# Shaping a minibinder for cytochrome c553

The target is cytochrome c553, from Pseudomonadota: MRVLAAAVLSLLLASAAAQAQDQAMAERLKPCAACHGEGGHSRDEVYYPSIAGKPQGYLQQQLRNFREGRRHNTVMAELLAPLSDDYLRAIAAYYAQQPPTLAAREPVADAALLARGAKLVREGDAARQLPACSRCHGGQLAGVQPAIPSLAGLGRDYLSAQLGAWRSGVRQALAPDCMAQIARKLDEAEINALSAYIAALPVNAQTRPAEHPDGKLPLDCGSVP

The starting binder is: MSKKRREFYKKLLTLILIFHVQPGASDEYLEKLGQRLGKHFGLSDEDLAEVARRVEKWIKEQQ

The two are predicted to dock like this:
Amino acid sequence: MRVLAAAVLSLLLASAAAQAQDQAMAERLKPCAACHGEGGHSRDEVYYPSIAGKPQGYLQQQLRNFREGRRHNTVMAELLAPLSDDYLRAIAAYYAQQPPTLAAREPVADAALLARGAKLVREGDAARQLPACSRCHGGQLAGVQPAIPSLAGLGRDYLSAQLGAWRSGVRQALAPDCMAQIARKLDEAEINALSAYIAALPVNAQTRPAEHPDGKLPLDCGSVP
Amino acid sequence: MSKKRREFYKKLLTLILIFHVQPGASDEYLEKLGQRLGKHFGLSDEDLAEVARRVEKWIKEQQ
Repeated sequence: MRVLAAAVLSLLLASAAAQAQDQAMAERLKPCAACHGEGGHSRDEVYYPSIAGKPQGYLQQQLRNFREGRRHNTVMAELLAPLSDDYLRAIAAYYAQQPPTLAAREPVADAALLARGAKLVREGDAARQLPACSRCHGGQLAGVQPAIPSLAGLGRDYLSAQLGAWRSGVRQALAPDCMAQIARKLDEAEINALSAYIAALPVNAQTRPAEHPDGKLPLDCGSVP
Repeated sequence: MSKKRREFYKKLLTLILIFHVQPGASDEYLEKLGQRLGKHFGLSDEDLAEVARRVEKWIKEQQ
């Protein structure tokens, strides 16, 4: 009786301390939440992607990419400029631990456009050496640990803008830049189809990044350890 | 710029400046950061003065 009571009390005290630390970090990260939403659950997916529940390695690399100029945004760069690598890691860890942003949108594109997007995601195009998106990003496009992001349920215009930015070279990642190689093989119609399809993919409360790729990745990627 | 969007940017800039107070950013750095981002957001000098007052109020409330 007393041993069980002491164990229960110890668990309750540890839980209260963890909640206080999470609340303190949430308070610290209010400037992030002003754009990305509380816990990284954006309400404006056109300009501010949801960042909740993405792999920590991906989030950490994006913070470094903004701070170091590989990825461009004036506000993100100014916000991150004086921060240490350890602090960027702490920010990334906080958002990686959040539950994913739920998505259950009805698609706003016709069935032919969605089918084109689905085919590219599932099959890619071997004739162009364009791998299926699911080969890297997972079968549900929910991401793969430690550094391959979830895509499902992101905003359609955000997805189009990011693919366009990699295609043009405005967005860069550590060499070899896999997404730049992918995006340069896509035309505008394919970017439109991919963005429409991926934005309509569901995300539920149990959706999580896969723990490892399903087999060898089809490209050598500097951002994947 | 609309009144609602102007208020959003003043609030956002206030939060960004507060975010840097605790790591020990100097007053000079905070002033320059406020000026750079204020210009980027299209805020007037009056808007920036209000942001400065909000940051000062927050700092005073932490004491």

Every structure and binding outcome here is a computed prediction, with no experiment behind it.

## 1. Phe19 and His40

We begin with leucine in place of both Phe19 and His40 of the binder, and predicted binding is greatly reduced. Phe19, on helix 1, nestles among the target's Arg28, Pro31, Leu79, Leu83 and Tyr87, while His40, on helix 2, meets target Thr74. The candidate cannot be placed reliably. Leucine may underfill the ring's site, but either mutation could be responsible.

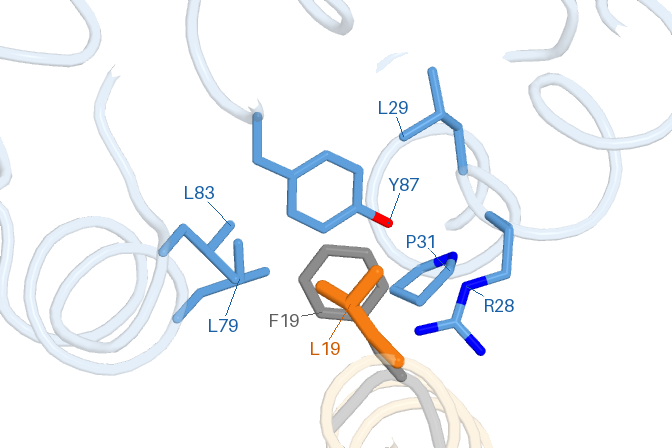
Leucine (orange) in place of binder Phe19 (gray), with target Arg28, Pro31, Leu79, Leu83 and Tyr87 in blue. The close-ups each come from a single predicted structure, whose polar contacts are dashed; the text follows the consensus of the predictions, so the two can differ.

## 2. Leu15 and Phe41

With arginine in place of Leu15 and tyrosine in place of Phe41, the binder ranks far lower than the start. Leu15 ordinarily rests against target Lys30 and Pro31, and Phe41 against target Val75. Both mutations bring polar groups to largely hydrocarbon contacts, which may be why no convincing complex emerges.

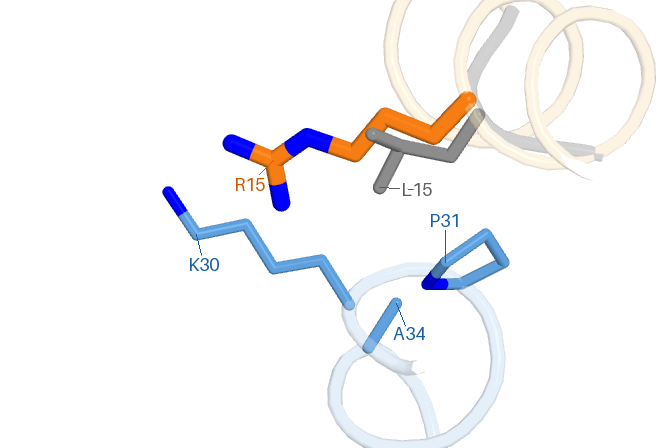
Arginine in place of binder Leu15, beside target Lys30, Pro31 and Ala34.

## 3. Phe8 and Arg36

Next come leucine in place of Phe8 and lysine in place of Arg36, and the modelled interface deteriorates sharply. In the starting binder, Phe8 only grazes target Ala34, Cys35 and Tyr48, whereas Arg36 forms a salt bridge with target Glu78. Lysine keeps the charge but lacks arginine's broad hydrogen-bonding head. That could matter, though the new arrangement is too uncertain to tell.

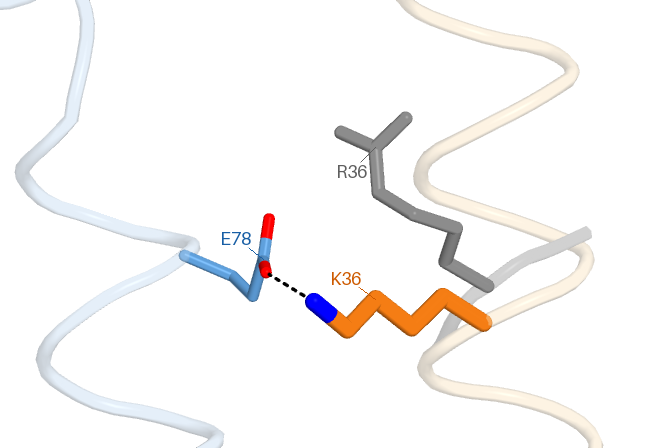
Lysine in place of binder Arg36, near target Glu78.

## 4. Phe19 and Gln22

Asparagine in place of Phe19, together with arginine in place of Gln22, is predicted to weaken binding severely. Originally, the binder's Gln22 and the backbone of Phe19 both hydrogen-bond to target Arg28. Now there is no dependable fit, plausibly because the large nonpolar ring is gone and one positive charge faces another.

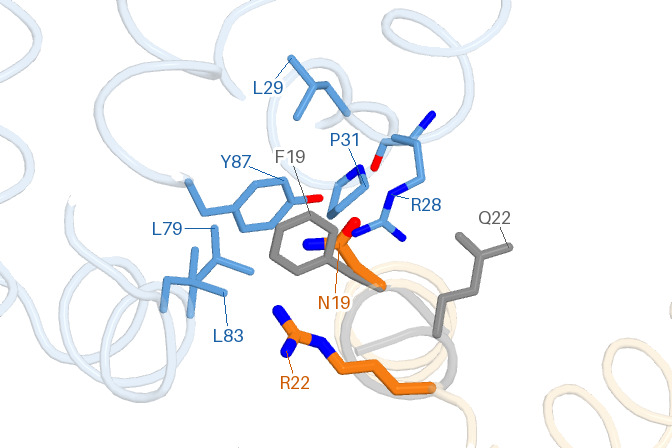
Asparagine in place of binder Phe19 and arginine in place of Gln22, overlaid on the earlier pose near target Arg28, Leu79 and Tyr87.

## 5. Ala25 and Gly34

Put glutamine in place of Ala25 and lysine in place of Gly34, and predicted binding is improved. Neither original binder residue holds a lasting contact with the target. Gln25, in the loop, now brushes target Pro82, while Lys34, on helix 2, stays out of the interface. The contacts hardly explain the gain, though replacing glycine may steady the helix. This candidate becomes the current lead, and both mutations carry forward.

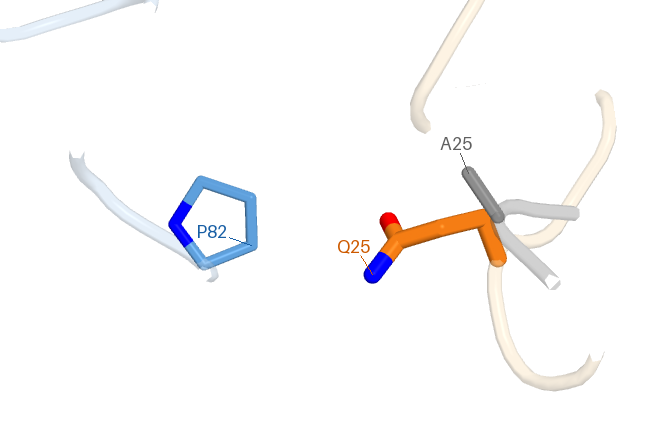
Glutamine in place of binder Ala25, near target Pro82.

## 6. Leu15 and Phe41

A binder with tyrosine in place of Leu15 and methionine in place of Phe41 is predicted to bind much worse than the current lead. Its position on the target is unresolved. Tyrosine may fit poorly against target Lys30 and Pro31, or flexible methionine may cover target Val75 less well than a ring does.

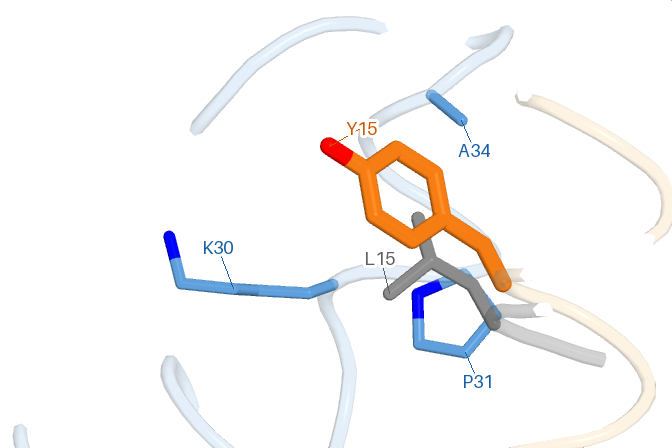
Tyrosine in place of binder Leu15, beside target Lys30, Pro31 and Ala34.

## 7. Ile16 and Tyr29

Now take leucine in place of Ile16 and phenylalanine in place of Tyr29: the binder ranks far lower. In the current lead, Ile16 presses against target Leu79, and Tyr29 skims target Glu78 and Pro82. Moving a branch and removing a hydroxyl leave no trustworthy complex, suggesting that fine details of shape or polarity matter.

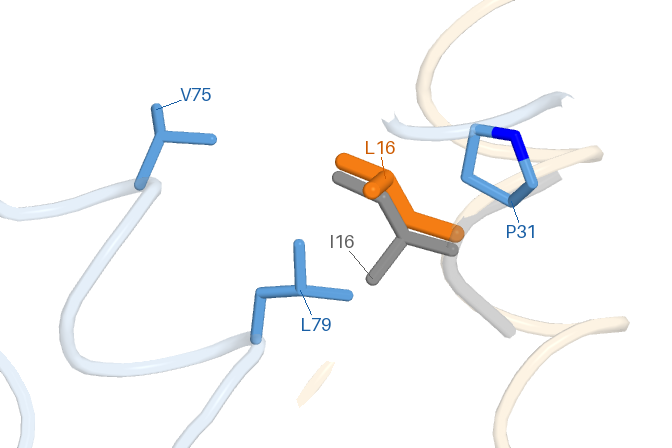
Leucine in place of binder Ile16, with target Pro31, Val75 and Leu79.

## 8. Tyr29 and Phe41

With tryptophan in place of both Tyr29 and Phe41, the modelled interface deteriorates greatly. On the binder's second helix, Trp29 settles against target Pro82 and Trp41 still meets target Val75. Elsewhere, binder His20 stops leaning on target Leu79. The bigger rings may disturb the neighboring fit, but the contacts do not explain so large a drop.

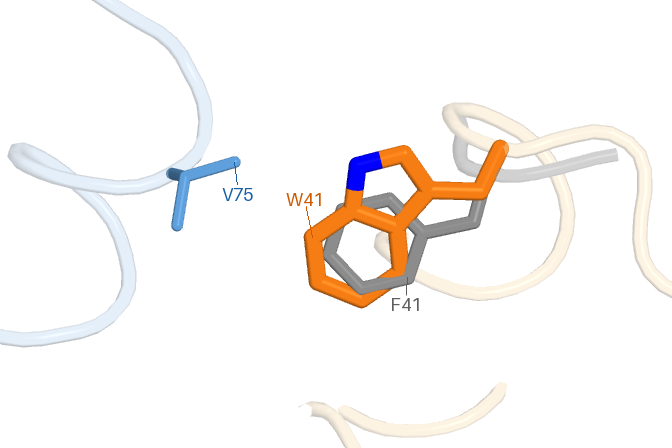
Tryptophan in place of binder Phe41, against target Val75.

## 9. Tyr29 and Leu33

Phenylalanine in place of Tyr29 and aspartate in place of Leu33 leave predicted binding much reduced. In the current lead, binder Leu33 lies along target Glu78, which Tyr29 also touches lightly. Aspartate would set acid beside acid, so repulsion is a reasonable guess, although we have no reliable structure to check.

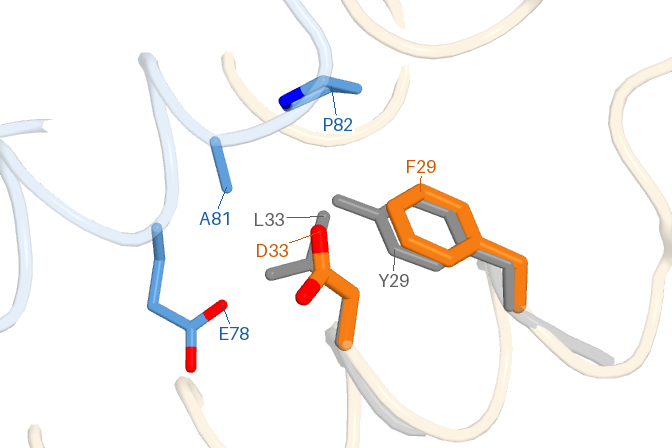
Phenylalanine in place of binder Tyr29 and aspartate in place of Leu33, overlaid on the earlier pose with target Glu78, Ala81 and Pro82.

## 10. Pro23 and Lys32

With asparagine in place of Pro23 and glycine in place of Lys32, the binder is predicted to bind better. Pro23 has no persistent target contact, but Asn23, at the end of helix 1, hydrogen-bonds to target Arg28. Position 32 remains outside the interface.

The binder's other contacts shift too. Gln22 comes to rest on target Arg28, and Gln25 and Tyr29 close onto target Pro82. In exchange, Phe19 loses its backbone hydrogen bond to Arg28, and His20 eases off target Leu79 while keeping its hydrogen bond there. The Asn23 bond is an appealing explanation, but neither mutation is tested alone. Both join the current lead.

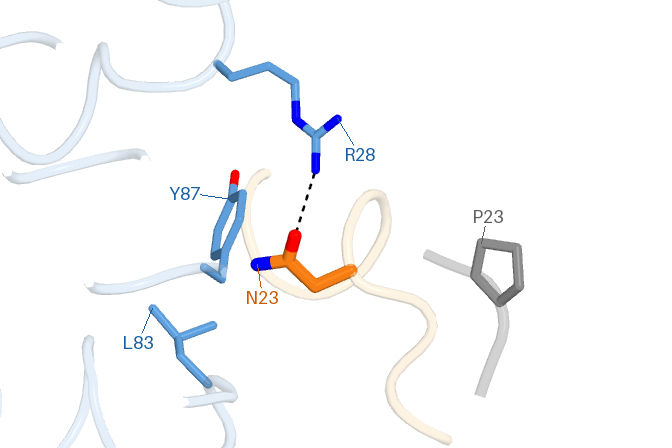
Asparagine in place of binder Pro23, with the old binder overlaid on the new pose near target Arg28, Leu83 and Tyr87.

## 11. Leu15 and His20

Threonine in place of Leu15 and isoleucine in place of His20 are predicted to weaken binding greatly. Binder Thr15 still meets target Lys30 and Pro31, and Ile20 still meets target Pro82. But isoleucine's side chain cannot reproduce histidine's hydrogen bond to the backbone of target Leu79, and binder Gln22 slips off target Arg28. Those losses probably contribute.

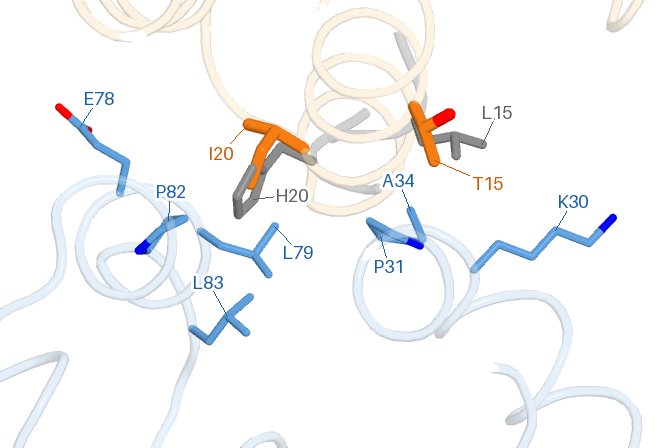
Isoleucine in place of binder His20 and threonine in place of Leu15, with target Lys30, Pro31, Leu79 and Pro82.

## 12. Phe19 and Leu33

Here the binder has tyrosine in place of Phe19 and glutamine in place of Leu33, and it ranks far lower. No clear docking arrangement survives. Tyrosine's hydroxyl may be hard to bury among target Pro31, Leu79, Leu83 and Tyr87, and glutamine may lose leucine's snug fit along target Glu78.

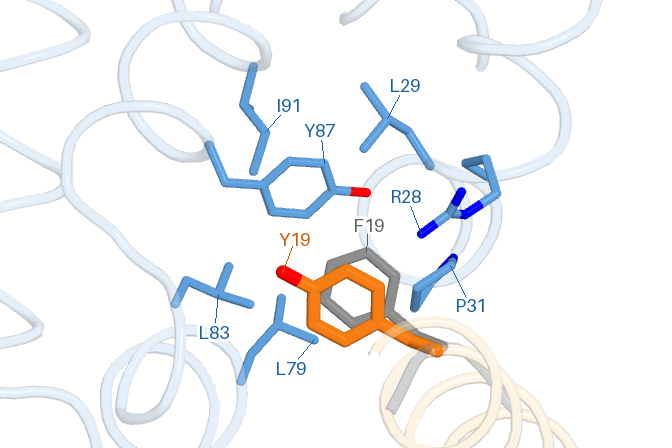
Tyrosine in place of binder Phe19, overlaid on the earlier pose among target Pro31, Leu79, Leu83, Tyr87 and Ile91.

## 13. Phe19 and Gln22

Given glutamine in place of Phe19 and aspartate in place of Gln22, the binder is predicted to bind far worse. Aspartate could in principle pair with target Arg28, which Gln22 touches, but the complex is too uncertain to show that. Any such attraction seems insufficient once a polar amide replaces the ring.

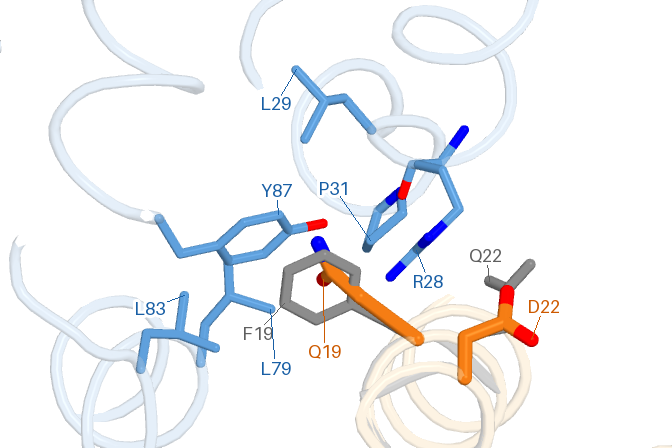
Glutamine in place of binder Phe19 and aspartate in place of Gln22, overlaid on the earlier pose near target Arg28, Leu79 and Tyr87.

## 14. Tyr9 and Leu30

With lysine in place of Tyr9 and valine in place of Leu30, predicted binding is essentially unchanged. Neither binder position engages the target steadily, before or after. Binder His20 and Asn23 gain close contact with target Leu79 and Tyr87 respectively, while Gln22 leaves target Arg28, perhaps an even trade. The current lead stays as it is.

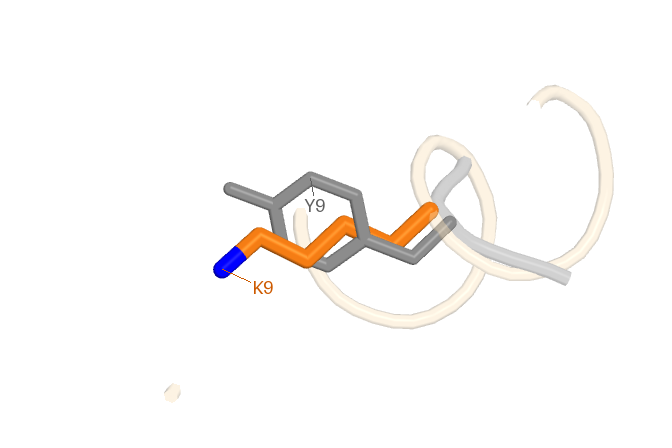
Lysine in place of binder Tyr9, with no target residue near enough to draw.

## 15. Leu15 and Arg36

Tryptophan in place of Leu15 and asparagine in place of Arg36 give a candidate that ranks lower. Binder Trp15 retains target Lys30 and Pro31 and adds Ala34, which binder Phe8 now also presses. Binder Leu12 moves from target Cys35 to Pro31, and His20 leans on target Leu79. Asn36, however, scarcely reaches target Glu78, and the lost salt bridge may outweigh the added contact.

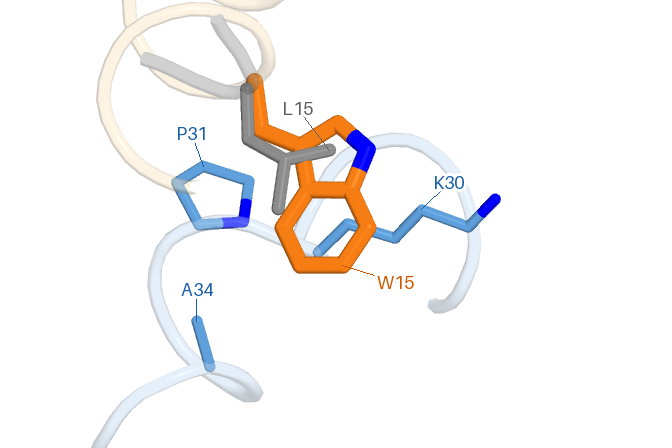
Tryptophan in place of binder Leu15, against target Lys30, Pro31 and Ala34.

## What this target wants

The best design comes from candidate 10 and ranks far higher than the start. It carries Asn23, Gln25, Gly32 and Lys34: MSKKRREFYKKLLTLILIFHVQNGQSDEYLEGLKQRLGKHFGLSDEDLAEVARRVEKWIKEQQ

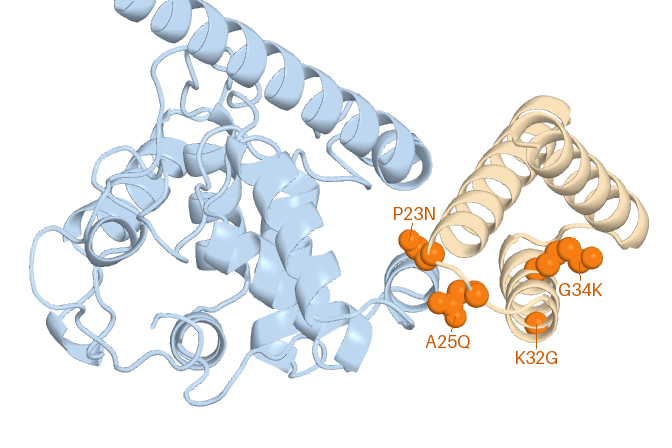
The final complex, with the target pale blue, the binder pale orange and side chains that differ from the start as orange spheres.

Because the mutations come in pairs, preferences at single positions are inferences. On binder helix 1, the predictions favor well-fitted nonpolar side chains: Leu12 against target Cys35, Leu15 against Lys30 and Pro31, Ile16 against Leu79, and Phe19 among Pro31, Leu79, Leu83 and Tyr87. Beside these they favor hydrogen bonding, from binder His20 to the target's Leu79 backbone and from Asn23 to target Arg28, with Gln22 alongside.

In the binder's loop and helix 2, Gln25 and Tyr29 cover target Pro82, while His40 and Phe41 meet target Thr74 and Val75. Target Glu78 appears best served by a salt bridge from binder Arg36, flanked by nonpolar Leu33 and Leu37.

The predictions argue against a smaller or more polar residue at binder position 19, an acid or amide at 33, and giving up His20's hydrogen bond or Arg36's salt bridge. Every candidate that replaces Leu15 or Phe41 also ranks lower, even when a bulkier ring touches more of the target.